# An antibody Fv against DnaJ

The target is a sequence from the molecular chaperone DnaJ of Bacillaceae, possibly a single domain of the protein.

Target: MGICRDCFDGKIYDEHHQQYENLDREIIRLTEVSHFSYEEAFKRAIRLYPAVKNCPECNGTGKIGD

The binder is an antibody Fv, made of a heavy and a light variable domain.

Starting design: VH: QVQLQQPGSELVRPGASVKLSCKASGYDVDPYAMHWVKQRPGQGLEWIGNIDLRLGDANYNEKFKRKATLTVDTSSNTAYMELSSLTSEDSAVYFCTVYGPRYWGQGTSVTVSS VL: DVVMTQTPLSLPVSLGDQASISCRSSQSVDPRLGFFPLHWYLQKPGQSPKLLIYKRKLRFSGVPDRFSGSGSGTDFTLKISRVEAEDLGVYFCSQKLTPSTTFGGGTKLEIK

Binder residues carry the prefix H: or L:, and target residues have none. Numbering runs sequentially along each chain and follows no antibody scheme. Every structure and every effect on binding here is computed, not measured.

The site includes a helical stretch from Y20 to V33, a loop leading into further helical residues (Y38, E39, F42), an N-terminal loop from I3 to F8, and a short strand from K11 to Y13. Each round edits the best design so far, called the reference, and is compared with it.

## CDR-H3 and the light chain

Round 1 makes H:Y99F in CDR-H3 and L:P99L in CDR-L3. When they are modeled, the stability of the complex is essentially unaffected. The phenylalanine rests against I28, which the tyrosine only grazed, and the leucine reaches H35. These added contacts bring no clear gain, and neither edit is kept.

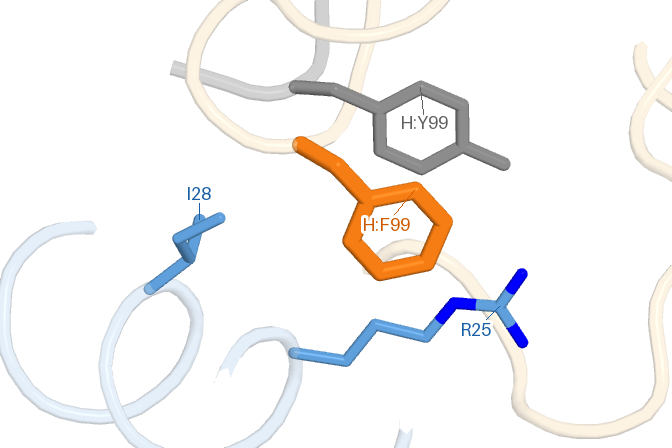
H:Y99F near R25 and I28, with the old side chain in gray, the new one in orange and target residues in blue. Throughout, dashed lines are the polar contacts of just the one model drawn; some don't hold up in repeat predictions, and the text doesn't count them.

Round 2 pairs the framework edit L:Y54W with L:R56N in CDR-L2. They probably leave predicted binding just as tight. Tryptophan gives up the hydrogen bond to Y20, and asparagine loses both a salt bridge to D6 and a hydrogen bond to the R5 backbone, while H:Y32 gains contact with I28. The lost bonds may be worth little, and the reference stands.

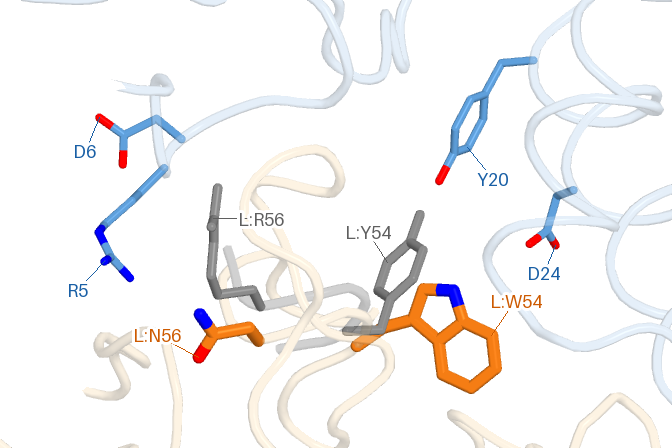
L:Y54W and L:R56N with R5, D6, Y20 and D24.

Round 3 tries L:Y54E. Carrying it, the modeled complex appears more stable, and this becomes the reference. The local contacts do not explain why: the hydrogen bond to Y20 goes, and the glutamate sits near the like-charged D24. However, H:Y32 and H:Y99 both now lean on R25, so a shift in how the Fv sits may be responsible.

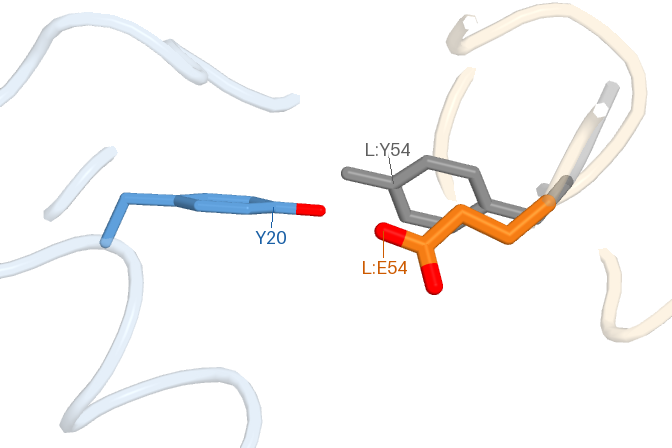
L:Y54E beside Y20.

Round 4 makes H:Y99R. The prediction suggests better binding, and the edit is kept. The tyrosine merely lay against R25, whereas arginine forms salt bridges with E21 and D24 and lies along R25 and I28. Those acids, a helical turn apart, suit a long, positive side chain and presumably outweigh repulsion from R25. The H:A33 backbone also gains a hydrogen bond to E32.

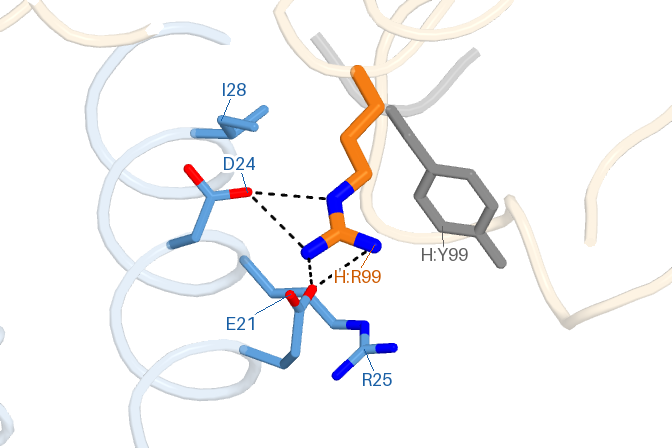
H:Y99R among E21, D24, R25 and I28.

## CDR-L1 and other binding loops

Round 5 combines H:D52G in CDR-H2, L:L33G in CDR-L1 and L:L97A in CDR-L3. Set against the reference, this variant is a weaker predicted binder and is dropped. H:D52 and L:L97 had only marginal contacts, but L:L33 lay against F8 and E39, which glycine cannot do. The H:A33 bond to E32 also disappears. Lost packing and floppier loops are plausible causes, though no single edit can be blamed.

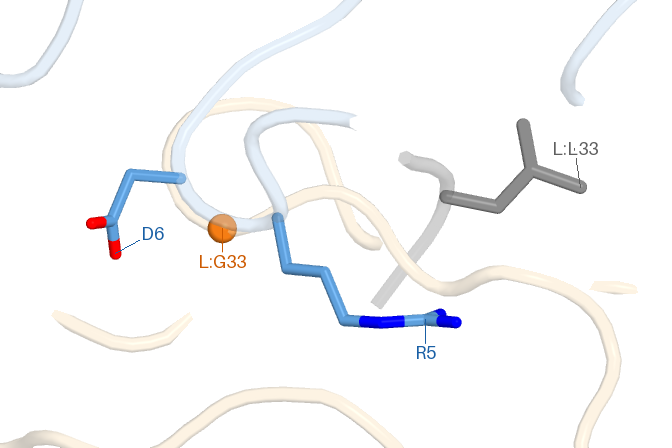
L:L33G near R5 and D6, with the old binder laid onto the new pose.

Round 6 tests L:P31E in CDR-L1. When it is modeled, the complex is about as stable as before. Proline only brushed R5 and C7, while glutamate forms a salt bridge with R5. Meanwhile H:Y32 loses a hydrogen bond to R25. Exposed ion pairs compete with water and often add little, which may apply here. The edit is not kept.

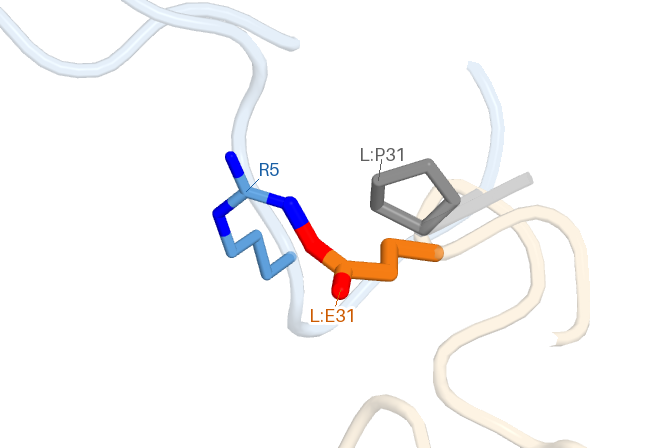
L:P31E beside R5.

Round 7 introduces L:L33Q, L:R56Q and L:P99Q. Together they probably tighten predicted binding, and all are carried forward. None of the glutamines makes a firm contact, and the old packing against F8 and E39 and the salt bridge to D6 are lost. Instead, the backbones of L:G34 and L:F35 hydrogen-bond to the R5 backbone, and that of L:G73 to D6. The gain may come from this closer main-chain fit, but it cannot be assigned to one edit.

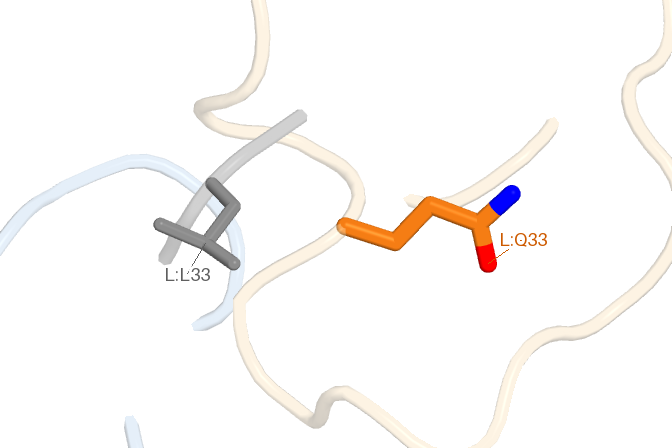
L:L33Q, with the old binder laid onto the new pose and no target residue near enough to draw.

Round 8 makes L:P37M in CDR-L1. Carrying it, the modeled complex appears as stable as the reference, which stays. Methionine rests on Y38 just as proline did. Neighboring residues gain some packing, but L:G34 loses its backbone bond to R5 and H:R99 leaves I28, so the changes may cancel.

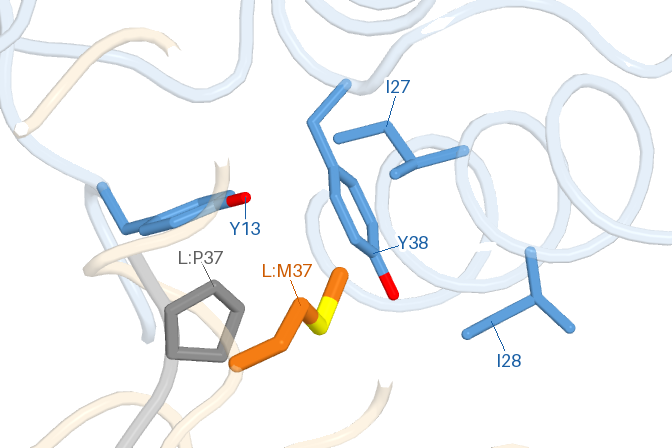
L:P37M with Y13, I27, I28 and Y38.

## Around D24

Round 9 combines H:R99Y with L:E54K. The prediction suggests far poorer binding, and both are discarded. Restoring tyrosine removes the salt bridges to E21 and D24, leaving contact with I28. Lysine keeps the hydrogen bond to Y20 that L:E54 has by now formed and adds a salt bridge to D24, yet this does not compensate. Round 4 implicates the lost arginine. Lysine may also crowd positive charge beside L:K55, though its effect is not isolated.

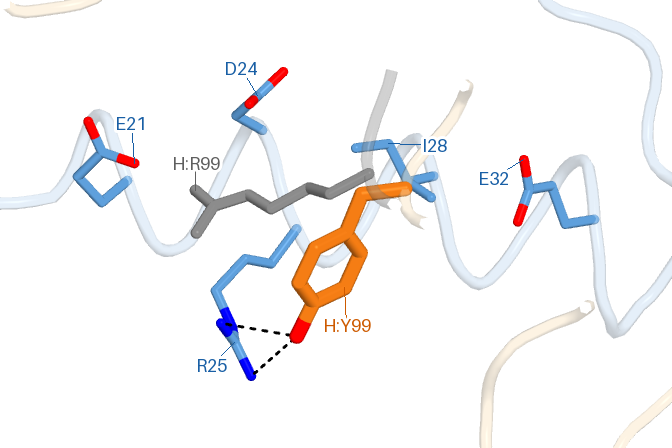
H:R99Y with E21, D24, R25, I28 and E32.

## The middle of CDR-L1

Round 10 pairs L:G34I with L:P37M. This variant is a stronger predicted binder and becomes the reference. Glycine offered only a backbone bond to R5, whereas isoleucine nestles among C7, I12, Y13 and F42, a largely nonpolar cluster. L:Q33 takes over the backbone pairing with R5, and methionine again rests on Y38. Since L:P37M alone was neutral, the isoleucine is the likelier source of the gain, although the two may cooperate.

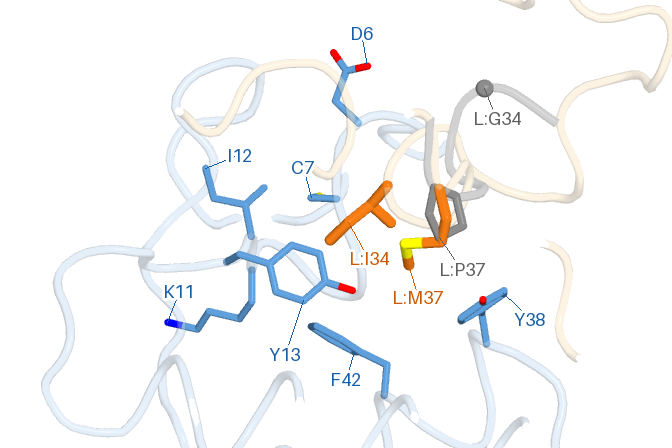
L:G34I and L:P37M with C7, I12, Y13, Y38 and F42, the old binder laid onto the new pose.

Round 11 makes L:F35V. When it is modeled, the complex is destabilized, so phenylalanine stays. Its ring sat among F8, Y38, E39 and F42, while the short valine only skims Y13. The hydrogen bonds from L:P31, L:R32 and L:Q33 to C4 and R5 vanish too. The ring appears both to fill an aromatic pocket and to hold the loop in position.

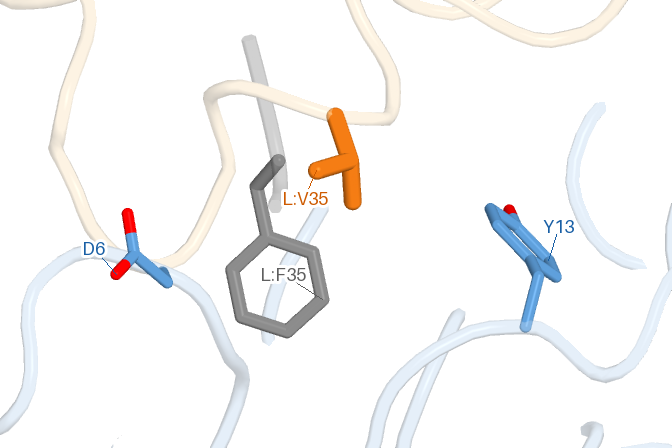
L:F35V with D6 and Y13.

Round 12 tries L:R32Y. It probably leaves predicted binding unchanged and is not kept. Arginine hydrogen-bonded to the C4 backbone and lay against R5 and F8. Tyrosine keeps the F8 contact and adds I3, apparently an even trade of polar for nonpolar contact.

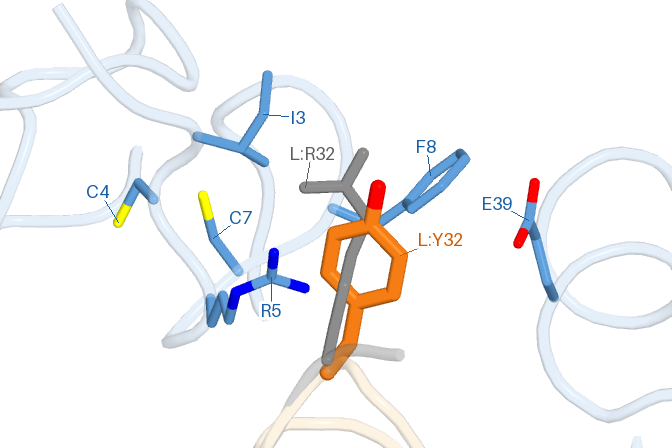
L:R32Y with I3, C4, R5 and F8.

## CDR-H1 and the light-chain surface

Round 13 makes H:Y32L in CDR-H1. Carrying it, the modeled complex appears as stable as the reference, which is retained. Tyrosine lay against R25 and I28, and leucine makes no lasting contact at all. A residue can evidently touch the target while contributing little to the prediction.

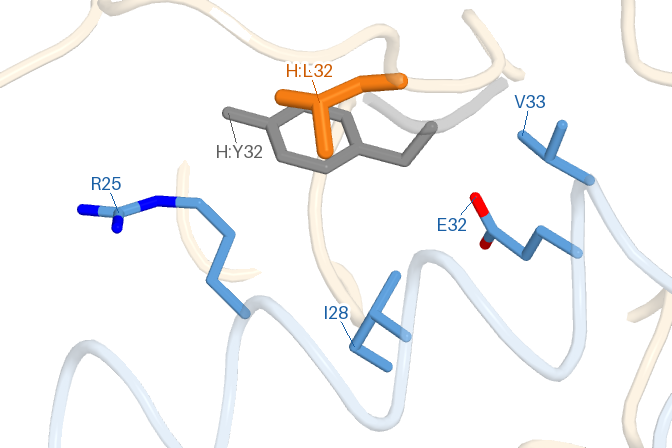
H:Y32L with R25, I28, E32 and V33.

Round 14 combines L:P31E and L:R32Y. The prediction suggests unchanged binding, and neither is kept. Glutamate preserves proline's backbone hydrogen bond to R5 but lies near the like-charged E39. Tyrosine again swaps C4 and R5 for I3 while staying on F8. This part of the loop seems tolerant of different side chains.

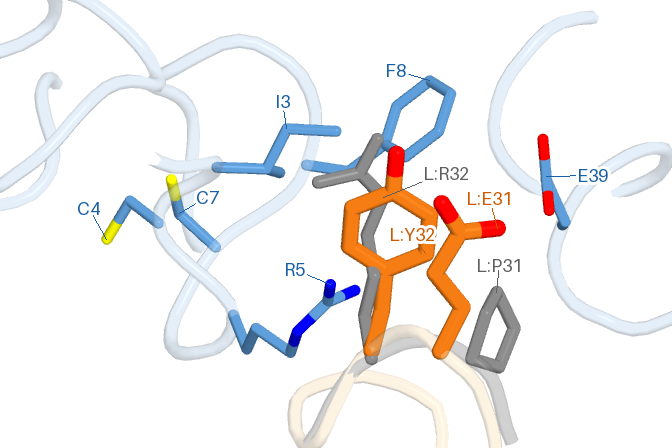
L:P31E and L:R32Y with I3, C4, R5, F8 and E39.

Round 15 tests L:L58N in CDR-L2. The variant is a weaker predicted binder and is set aside. Leucine covered Y13, E15 and Y20, but asparagine reaches only E15, and L:E54 loses its hydrogen bond to Y20. A polar amide is probably a poor partner for the tyrosine rings, and small gains elsewhere do not make up for it.

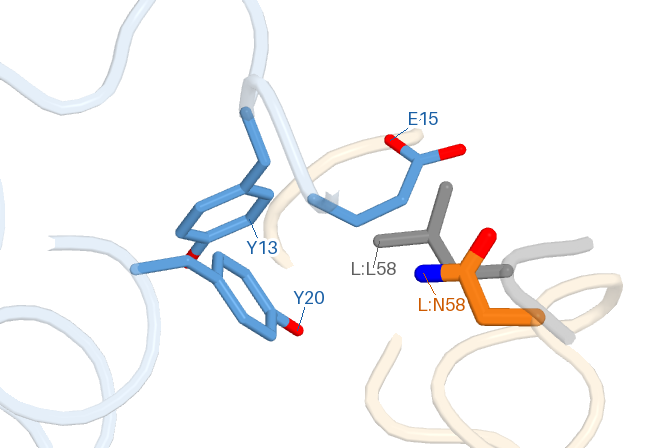
L:L58N with Y13, E15 and Y20.

Round 16 pairs L:F35L with L:E54L. When they are modeled, the complex is greatly destabilized, and both are rejected. L:L35 still touches F8, Y38, E39 and F42, though perhaps less snugly than a ring. L:L54 cannot hydrogen-bond to Y20. The salt bridge from H:R102 to E21 also goes, as do the bonds from L:P31 to R5 and L:R32 to C4. Either edit could drive the loss.

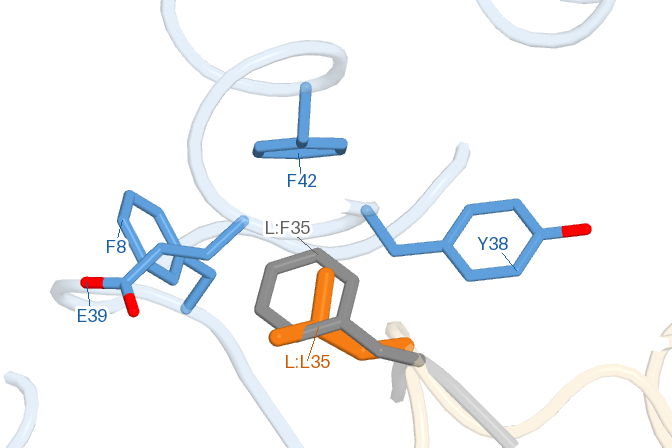
L:F35L among F8, Y38, E39 and F42.

Round 17 returns to L:P31E alone. It probably leaves predicted binding just as tight, and the reference stands. The backbone bond to R5 is lost, and glutamate only grazes that residue, without the salt bridge of round 6. The same edit can make different contacts in different backgrounds and still change little.

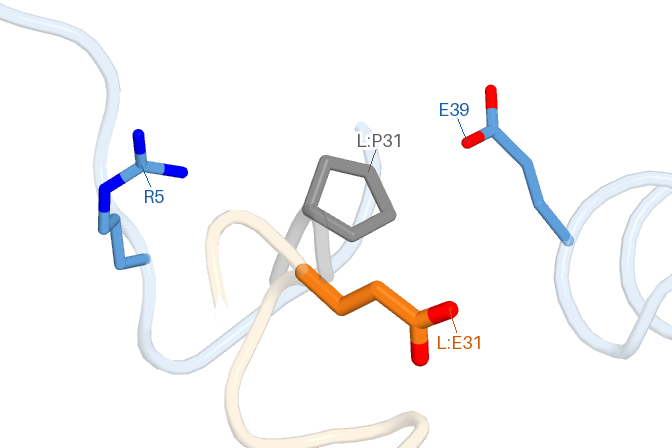
L:P31E with R5 and E39.

## The whole interface

The best design is the reference from round 10, carrying H:Y99R, L:L33Q, L:G34I, L:P37M, L:Y54E, L:R56Q and L:P99Q. It is predicted to bind far better than the start, with a confidently modeled interface.

Final design: VH: QVQLQQPGSELVRPGASVKLSCKASGYDVDPYAMHWVKQRPGQGLEWIGNIDLRLGDANYNEKFKRKATLTVDTSSNTAYMELSSLTSEDSAVYFCTVRGPRYWGQGTSVTVSS VL: DVVMTQTPLSLPVSLGDQASISCRSSQSVDPRQIFFMLHWYLQKPGQSPKLLIEKQKLRFSGVPDRFSGSGSGTDFTLKISRVEAEDLGVYFCSQKLTQSTTFGGGTKLEIK

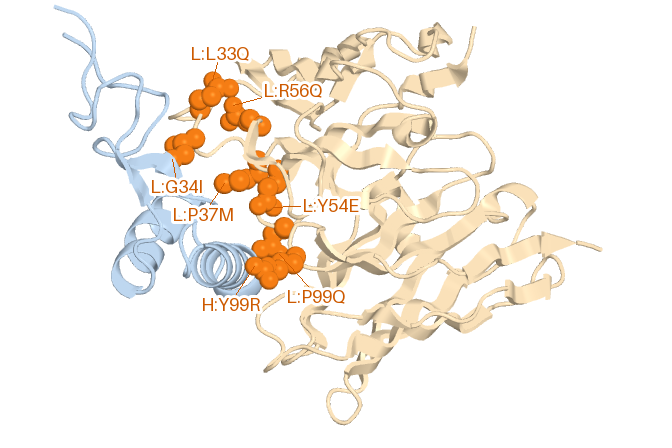
The final complex, with the target in pale blue, the binder in pale orange and side chains that differ from the start as orange spheres.

On the helical face, the predictions favor a long, positive side chain at H:99 to engage E21 and D24, alongside H:R102 and L:K55. E32 is held by H:H35, L:K96 and the H:A33 backbone, although no round edits these residues. At L:54, glutamate is favored over tyrosine despite the nearby D24, so charge matching alone is an unreliable guide.

On the nonpolar patches, they favor isoleucine at L:34 against C7, I12, Y13 and F42, phenylalanine at L:35 among F8, Y38 and F42, and leucine at L:58 over Y13 and Y20. The better models also pair the CDR-L1 backbone with R5. L:31, L:32, L:37 and H:32 tolerate the replacements tried, and salt bridges to R5 or D6 show no clear benefit.

The predictions argue against shrinking L:F35, putting a small polar residue at L:58, or giving up H:R99. Lysine and leucine at L:54 also call for caution, though each was tried only alongside another edit.